The target was the transcription antitermination protein NusB from Rhodospirillales. Its binding site was made up of helices and adjoining loops, where aromatic and aliphatic side chains lay among polar ones.

The target sequence was: MTASDAPSSRPTRRSRTIARVAAVQALFQCEQSGDNAETVINQFVRHRRVAAGASFEDGHIPDADLSLFQVLVRGTTLEQDRIDHVLADTLPENWPLPRLDPVLRALLRAAVYELIETDTPDRIIINEYLDVAHGFFSGDAPKMVNGVLDTVSRRNEDNP

The starting binder was a nanobody with the sequence: QWQLVESGGGLVQAGGSLRLSCTASGFSISGYTLGWYRQTAGNEREWVAFILTGGVTMYADSVEGRFTISRDNAKNTVYLQMNSLKPEDTAVYYCAAFPTSPPPNGEWQYWGQGTPVTVSS

Here is the predicted structure of the unmutated complex.
Amino acid sequence: MTASDAPSSRPTRRSRTIARVAAVQALFQCEQSGDNAETVINQFVRHRRVAAGASFEDGHIPDADLSLFQVLVRGTTLEQDRIDHVLADTLPENWPLPRLDPVLRALLRAAVYELIETDTPDRIIINEYLDVAHGFFSGDAPKMVNGVLDTVSRRNEDNP
Amino acid sequence: QWQLVESGGGLVQAGGSLRLSCTASGFSISGYTLGWYRQTAGNEREWVAFILTGGVTMYADSVEGRFTISRDNAKNTVYLQMNSLKPEDTAVYYCAAFPTSPPPNGEWQYWGQGTPVTVSS
């Protein structure tokens, strides 16, 4: 146990989920506005859409893993061409990446980035992004997210 | 025939308010993310606001706190309430609908023809 400092270890799973939600929103905003990742990251932090150590009291933004948020937005943007290639190979022909709901596209990009570039176990990543998808969408979108990410995970496992 | 029709634009003084409406015909908005965009002459269309099928709303930095997007699925209509209007909000406003699953008819996006908004100082 590495109980070095208790304040930073408090509800870290929730703080990572909040960071992922914010990252999806930030990636969507990068695409829509044309602003670069650093500009959008700074806007999110400045407007307290993400905040480390924040309190839930009195309308404060929930405590978010700011490092994870930044890694996801920067990394997904930097690797977007590779990520989009993976998604294009995985998505059904009748549902091409450019035609997706733009928020759904941002979600899939962030999730694929985590699957191919990070050490977090794939099942944890998939479950987290299913939770994120349920937060953004009703209907069949979360089921599609599960199918796409499961396929990416299997293909990545076969071709490390 | 699938369409989106905006209404509610016009001339308003700075600091004033307008409510834009966008009514769909030929399809149900319930399966769609809905959005508002705006365009000034000589510039690309600028995203303003989205409301997702799960009810989450998102806003461009320039309008957050002043504009509110909402949807009424029973009336097949999306709204943009615009408060504290500024001259820089002057634009043609377009509504858009984006499906969250492959549409049975092959139509991926719907756009309105736009409604002009002018904010005078």

Residues were numbered sequentially along each chain, without an antibody numbering scheme. Every structure and binding outcome described here was predicted by computation, and none was measured.

In the first round, S101A increased predicted affinity relative to the starting design. The CDR3 serine had only grazed target Trp95, and alanine lay lightly against both Trp95 and Met144 of the target. A methyl group may have suited these nonpolar neighbours better than a hydroxyl, although the contacts changed little. This variant became the incumbent, the best design so far and the basis for further substitutions.

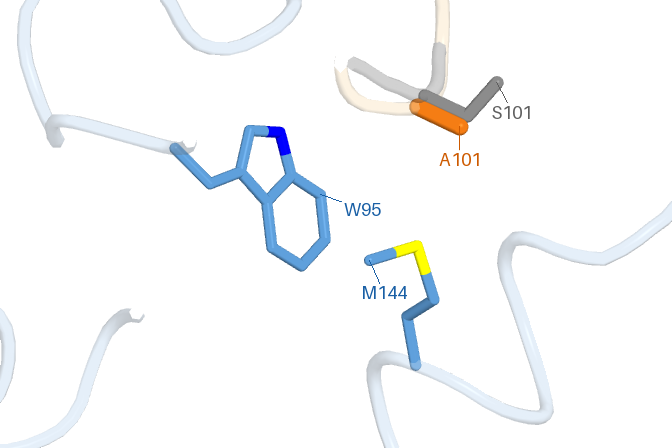
S101A is shown beside target Trp95 and Met144, with the old side chain gray, the new one orange and target residues blue. Each close-up shows one of several predicted models, with close polar atoms joined by dashes; the discussion ignores those that don't recur across predictions.

Predicted binding after T33S was better than that of the incumbent, and the substitution was kept. In CDR1, serine preserved threonine's hydrogen bond to target Asp101 but no longer packed against it. Elsewhere, binder Trp47 gained contact with target Gln29, while binder Asp61 lost its hydrogen bond to target His47. The hydroxyl appeared to be the useful group, and the methyl may have crowded the carboxylate.

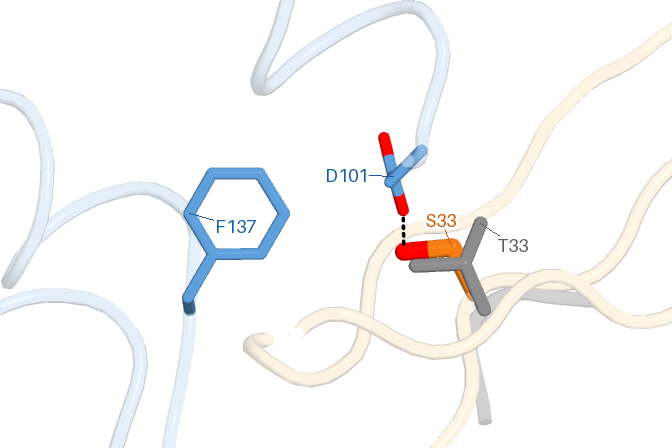
T33S is shown with target Asp101 and Phe137.

The W108Y variant was expected to bind about as well as the incumbent. The CDR3 tryptophan rested on target Trp95, Pro96 and Arg99. Tyrosine kept these contacts and also reached target Asn94, hydrogen bonding to its backbone. Either aromatic ring seemed able to cover this patch, and tryptophan stayed.

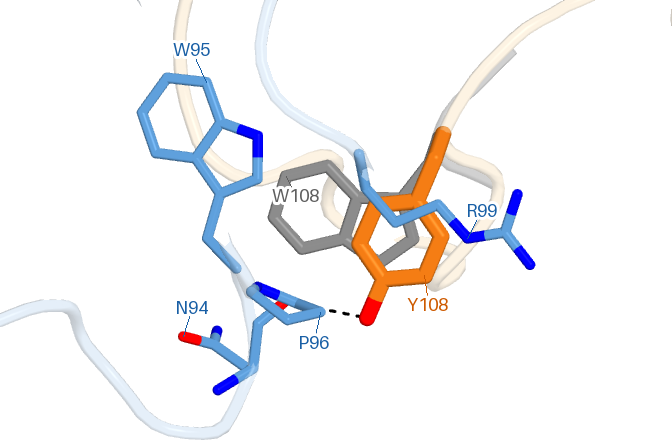
W108Y is shown with target Asn94, Trp95, Pro96 and Arg99.

The computed verdict on T100G was greatly reduced binding, and it was discarded. The CDR3 threonine had packed against target Asp101 and Phe137, whereas the variant could not be placed reliably on the target. Glycine probably both removed that packing and made the loop more flexible.

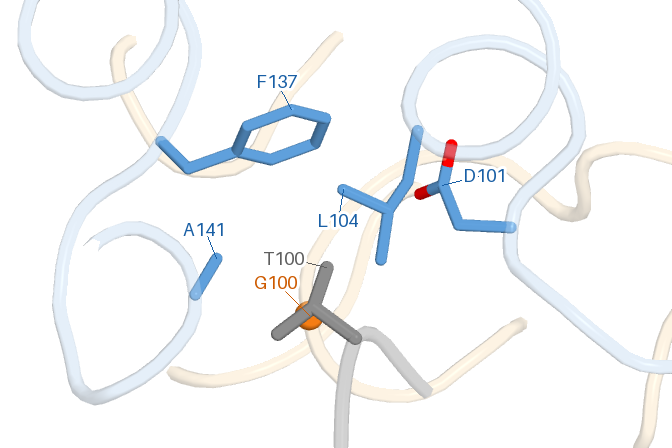
T100G is laid onto the incumbent's pose beside target Asp101, Leu104, Phe137 and Ala141.

Modelled affinity decreased following L52I+G55I, so neither CDR2 substitution was kept. Isoleucine at position 52 met target Val103, Phe136 and Phe137, as leucine had, and position 55 made no lasting contact in either form. The contacts did not explain the loss, and this round could not assign it to either change.

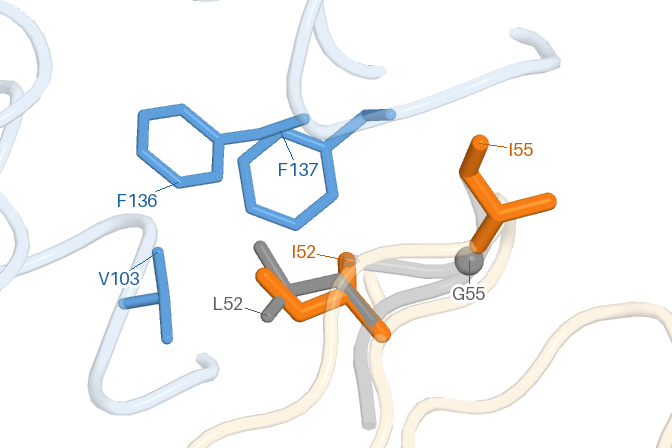
L52I+G55I is shown with target Val103, Phe136 and Phe137.

Binding after T53F was predicted to be on par with that of the incumbent, which was retained. The CDR2 threonine had hydrogen bonded to the backbone of target Ser138. Phenylalanine packed against that residue instead, and binder Trp108 gained contact with target Asn94. The added packing may have offset the lost bond.

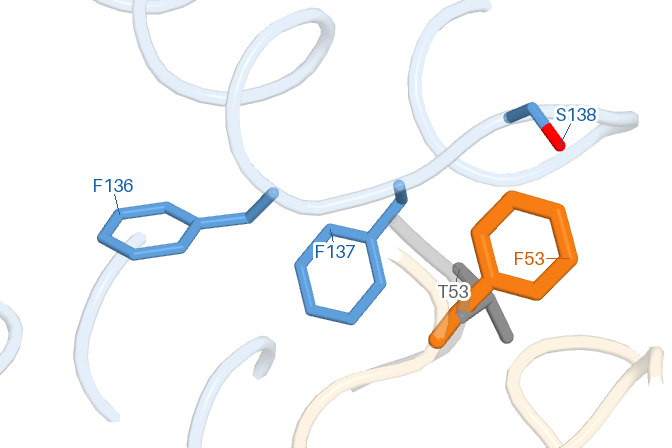
T53F is shown with target Phe136, Phe137 and Ser138.

The T53R variant was expected to bind far less tightly than the incumbent and was dropped. Arginine also gave up the hydrogen bond, but merely brushed target Ser138 and Asp140, forming no salt bridge. Binder Met58 lost contact with target Val103 as well. Unlike phenylalanine, the long, charged side chain apparently offered nothing in exchange for the bond.

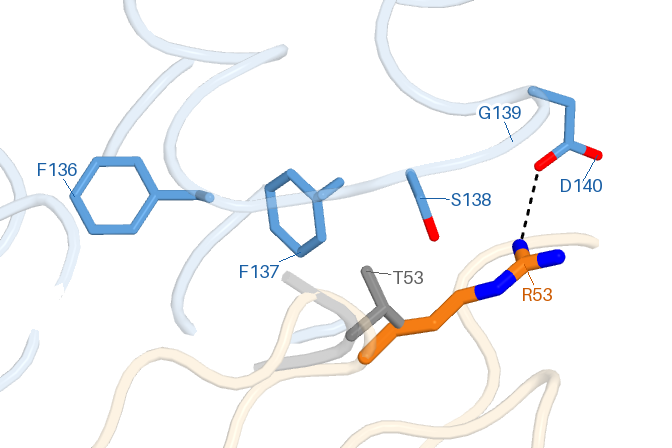
T53R is shown with target residues Phe136 to Asp140.

For G54E, the computed verdict was improved binding, and the variant became the incumbent. Glutamate kept the CDR2 glycine's backbone hydrogen bond with target Phe136 and added packing against target Gly135, Phe136 and Phe137. Binder Thr53 gained a hydrogen bond to the backbone of target Phe136, while binder Leu52 lost contact with target Phe137. With no salt bridge formed, the benefit probably came from covering more of this surface.

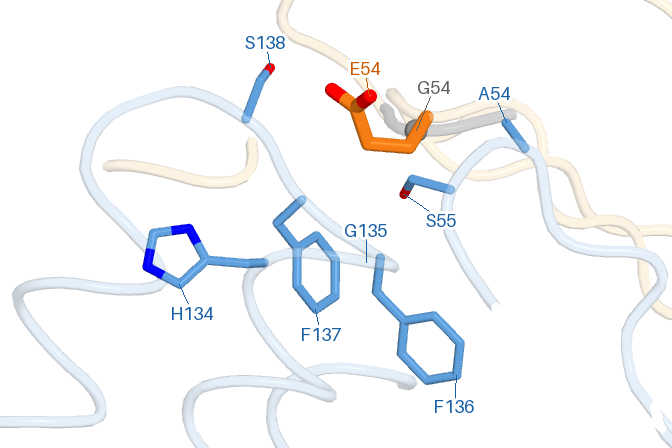
G54E is shown with target Ala54, Ser55 and His134 to Ser138.

Predicted affinity was maintained following V56N, leaving the incumbent in place. Valine and asparagine both lay against target Phe136, which suggested that this CDR2 position could accept a polar side chain of similar size.

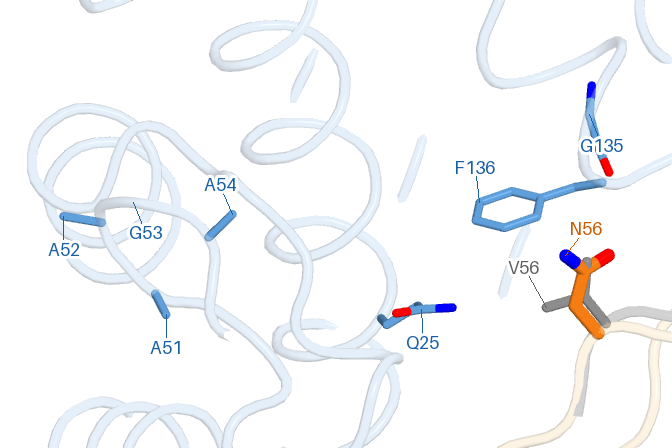
V56N is shown with target residues including Gln25, Gly135 and Phe136.

Modelled binding after M58F+P99A surpassed that of the incumbent, and both were carried forward. In CDR2, phenylalanine kept methionine's contacts with target Gln25, Phe28 and Val103 and added target Phe136. In CDR3, alanine only skimmed target Asp101, as proline had, and binder Trp108 gained contact with target Leu100. A rigid ring plausibly suited the space between two target phenylalanines, but neither substitution was tested alone, so the gain belonged to the pair.

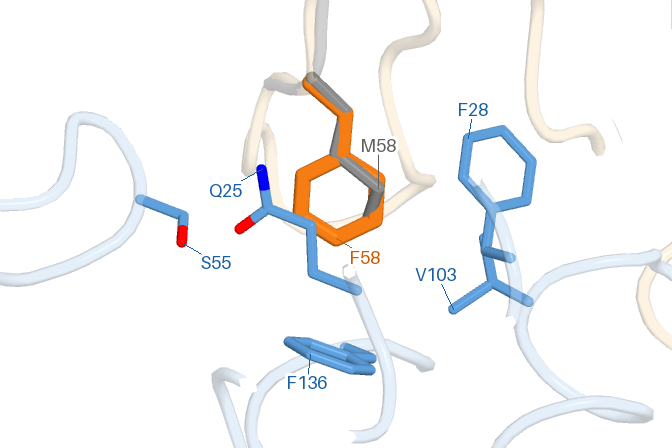
M58F is shown with target Gln25, Phe28, Ser55, Val103 and Phe136.

The F50V variant was expected to bind about as tightly as the incumbent and was not adopted. The CDR2 phenylalanine spanned target Phe28, Pro102 and Val103, of which valine reached only Phe28. Binder Phe98 gained contact with target Asp101, perhaps compensating for the smaller side chain.

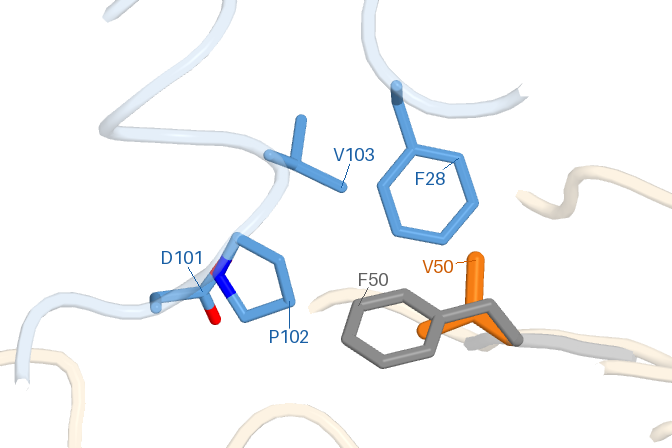
F50V is shown with target Phe28, Asp101, Pro102 and Val103.

The verdict on E54G+W108Y was reduced predicted binding, and the incumbent stood. Glycine made a backbone hydrogen bond with target Phe136 but lost glutamate's packing on target Gly135 to Phe137. Tyrosine again bonded to target Asn94, while losing target Pro96 and Leu100. Binder Thr53, Asp61 and Glu64 also lost polar links to target Phe136, His47 and Arg49, respectively. The earlier single substitutions pointed to E54G as the likelier cause, although they had been tested in different backgrounds.

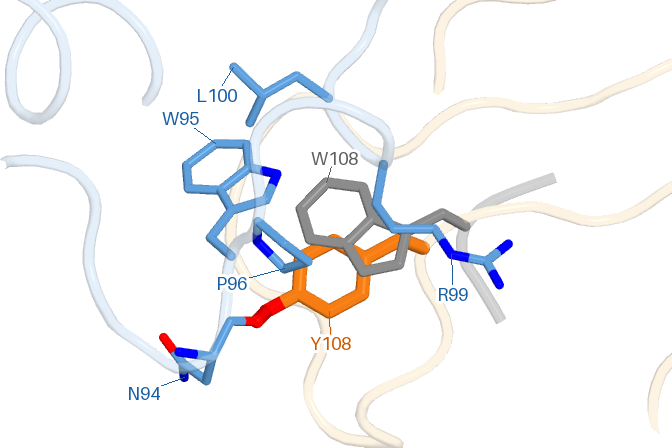
W108Y is shown with target Asn94, Trp95, Pro96, Arg99 and Leu100.

Computed affinity held steady following G106D, so glycine remained. This CDR3 position went from marginal contact with target Arg99 to a salt bridge and a backbone hydrogen bond with it. The cost of stripping water from the charges, or of restricting the loop, may have cancelled their benefit.

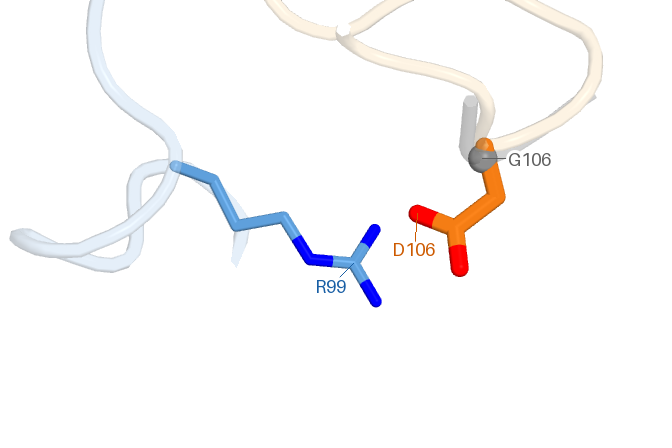
G106D is shown with target Arg99.

Predicted binding after Y59H was level with that of the incumbent, which was kept. The CDR2 tyrosine had grazed target Gln29 and Arg49, and histidine grazed only Gln29. Binder Trp108 also lost contact with target Pro96. Position 59 seemed too peripheral for this exchange of rings to matter.

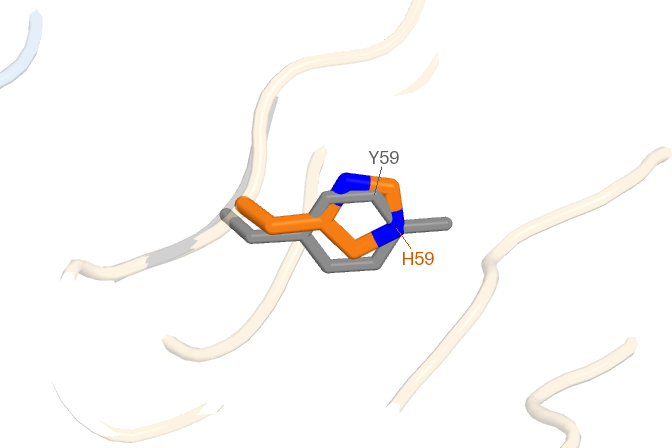
Y59H is shown, with no target residue near enough to be drawn.

The L52I variant was expected to bind less tightly than the incumbent and was rejected. Both isomers packed against target Val103 and Phe136, so the contacts gave no explanation. Branching closer to the backbone may have fitted CDR2 less well, which would also account for the result of L52I+G55I.

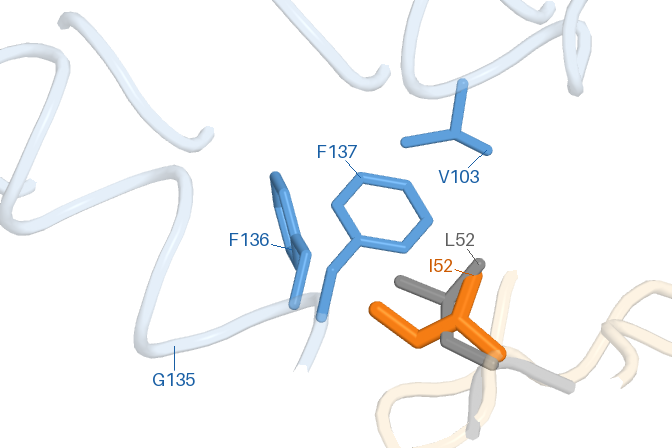
L52I is shown with target Val103, Gly135, Phe136 and Phe137.

The best design of the series carried T33S+G54E+M58F+P99A+S101A. It was predicted to bind far better than the starting design, and its interface was modelled with confidence.

Its sequence was: QWQLVESGGGLVQAGGSLRLSCTASGFSISGYSLGWYRQTAGNEREWVAFILTEGVTFYADSVEGRFTISRDNAKNTVYLQMNSLKPEDTAVYYCAAFATAPPPNGEWQYWGQGTPVTVSS

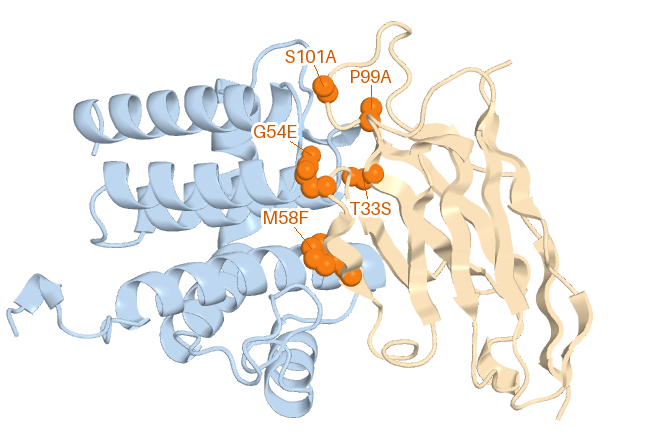
The whole complex is shown with the target pale blue, the binder pale orange and side chains differing from the start as orange spheres.

Overall, the predictions favored a binder whose CDR2 covered the nonpolar surface of target Phe28, Val103, Phe136 and Phe137. This meant leucine at binder position 52, a side chain able to pack at 54, as glutamate did, and phenylalanine at 58 together with alanine at 99. They also favored a small hydroxyl at 33 facing target Asp101, threonine at 100, alanine at 101 and an aromatic ring at 108 beside target Trp95. Binder framework residues Tyr37, Trp47, Asp61 and Glu64 completed the interface but were never varied. Positions 50, 56, 59 and 106 tolerated the substitutions tried, and an extra hydrogen bond or salt bridge did not by itself improve predicted binding. The changes to avoid were glycine at 100 and arginine at 53 above all, followed by isoleucine at 52 and glycine at 54.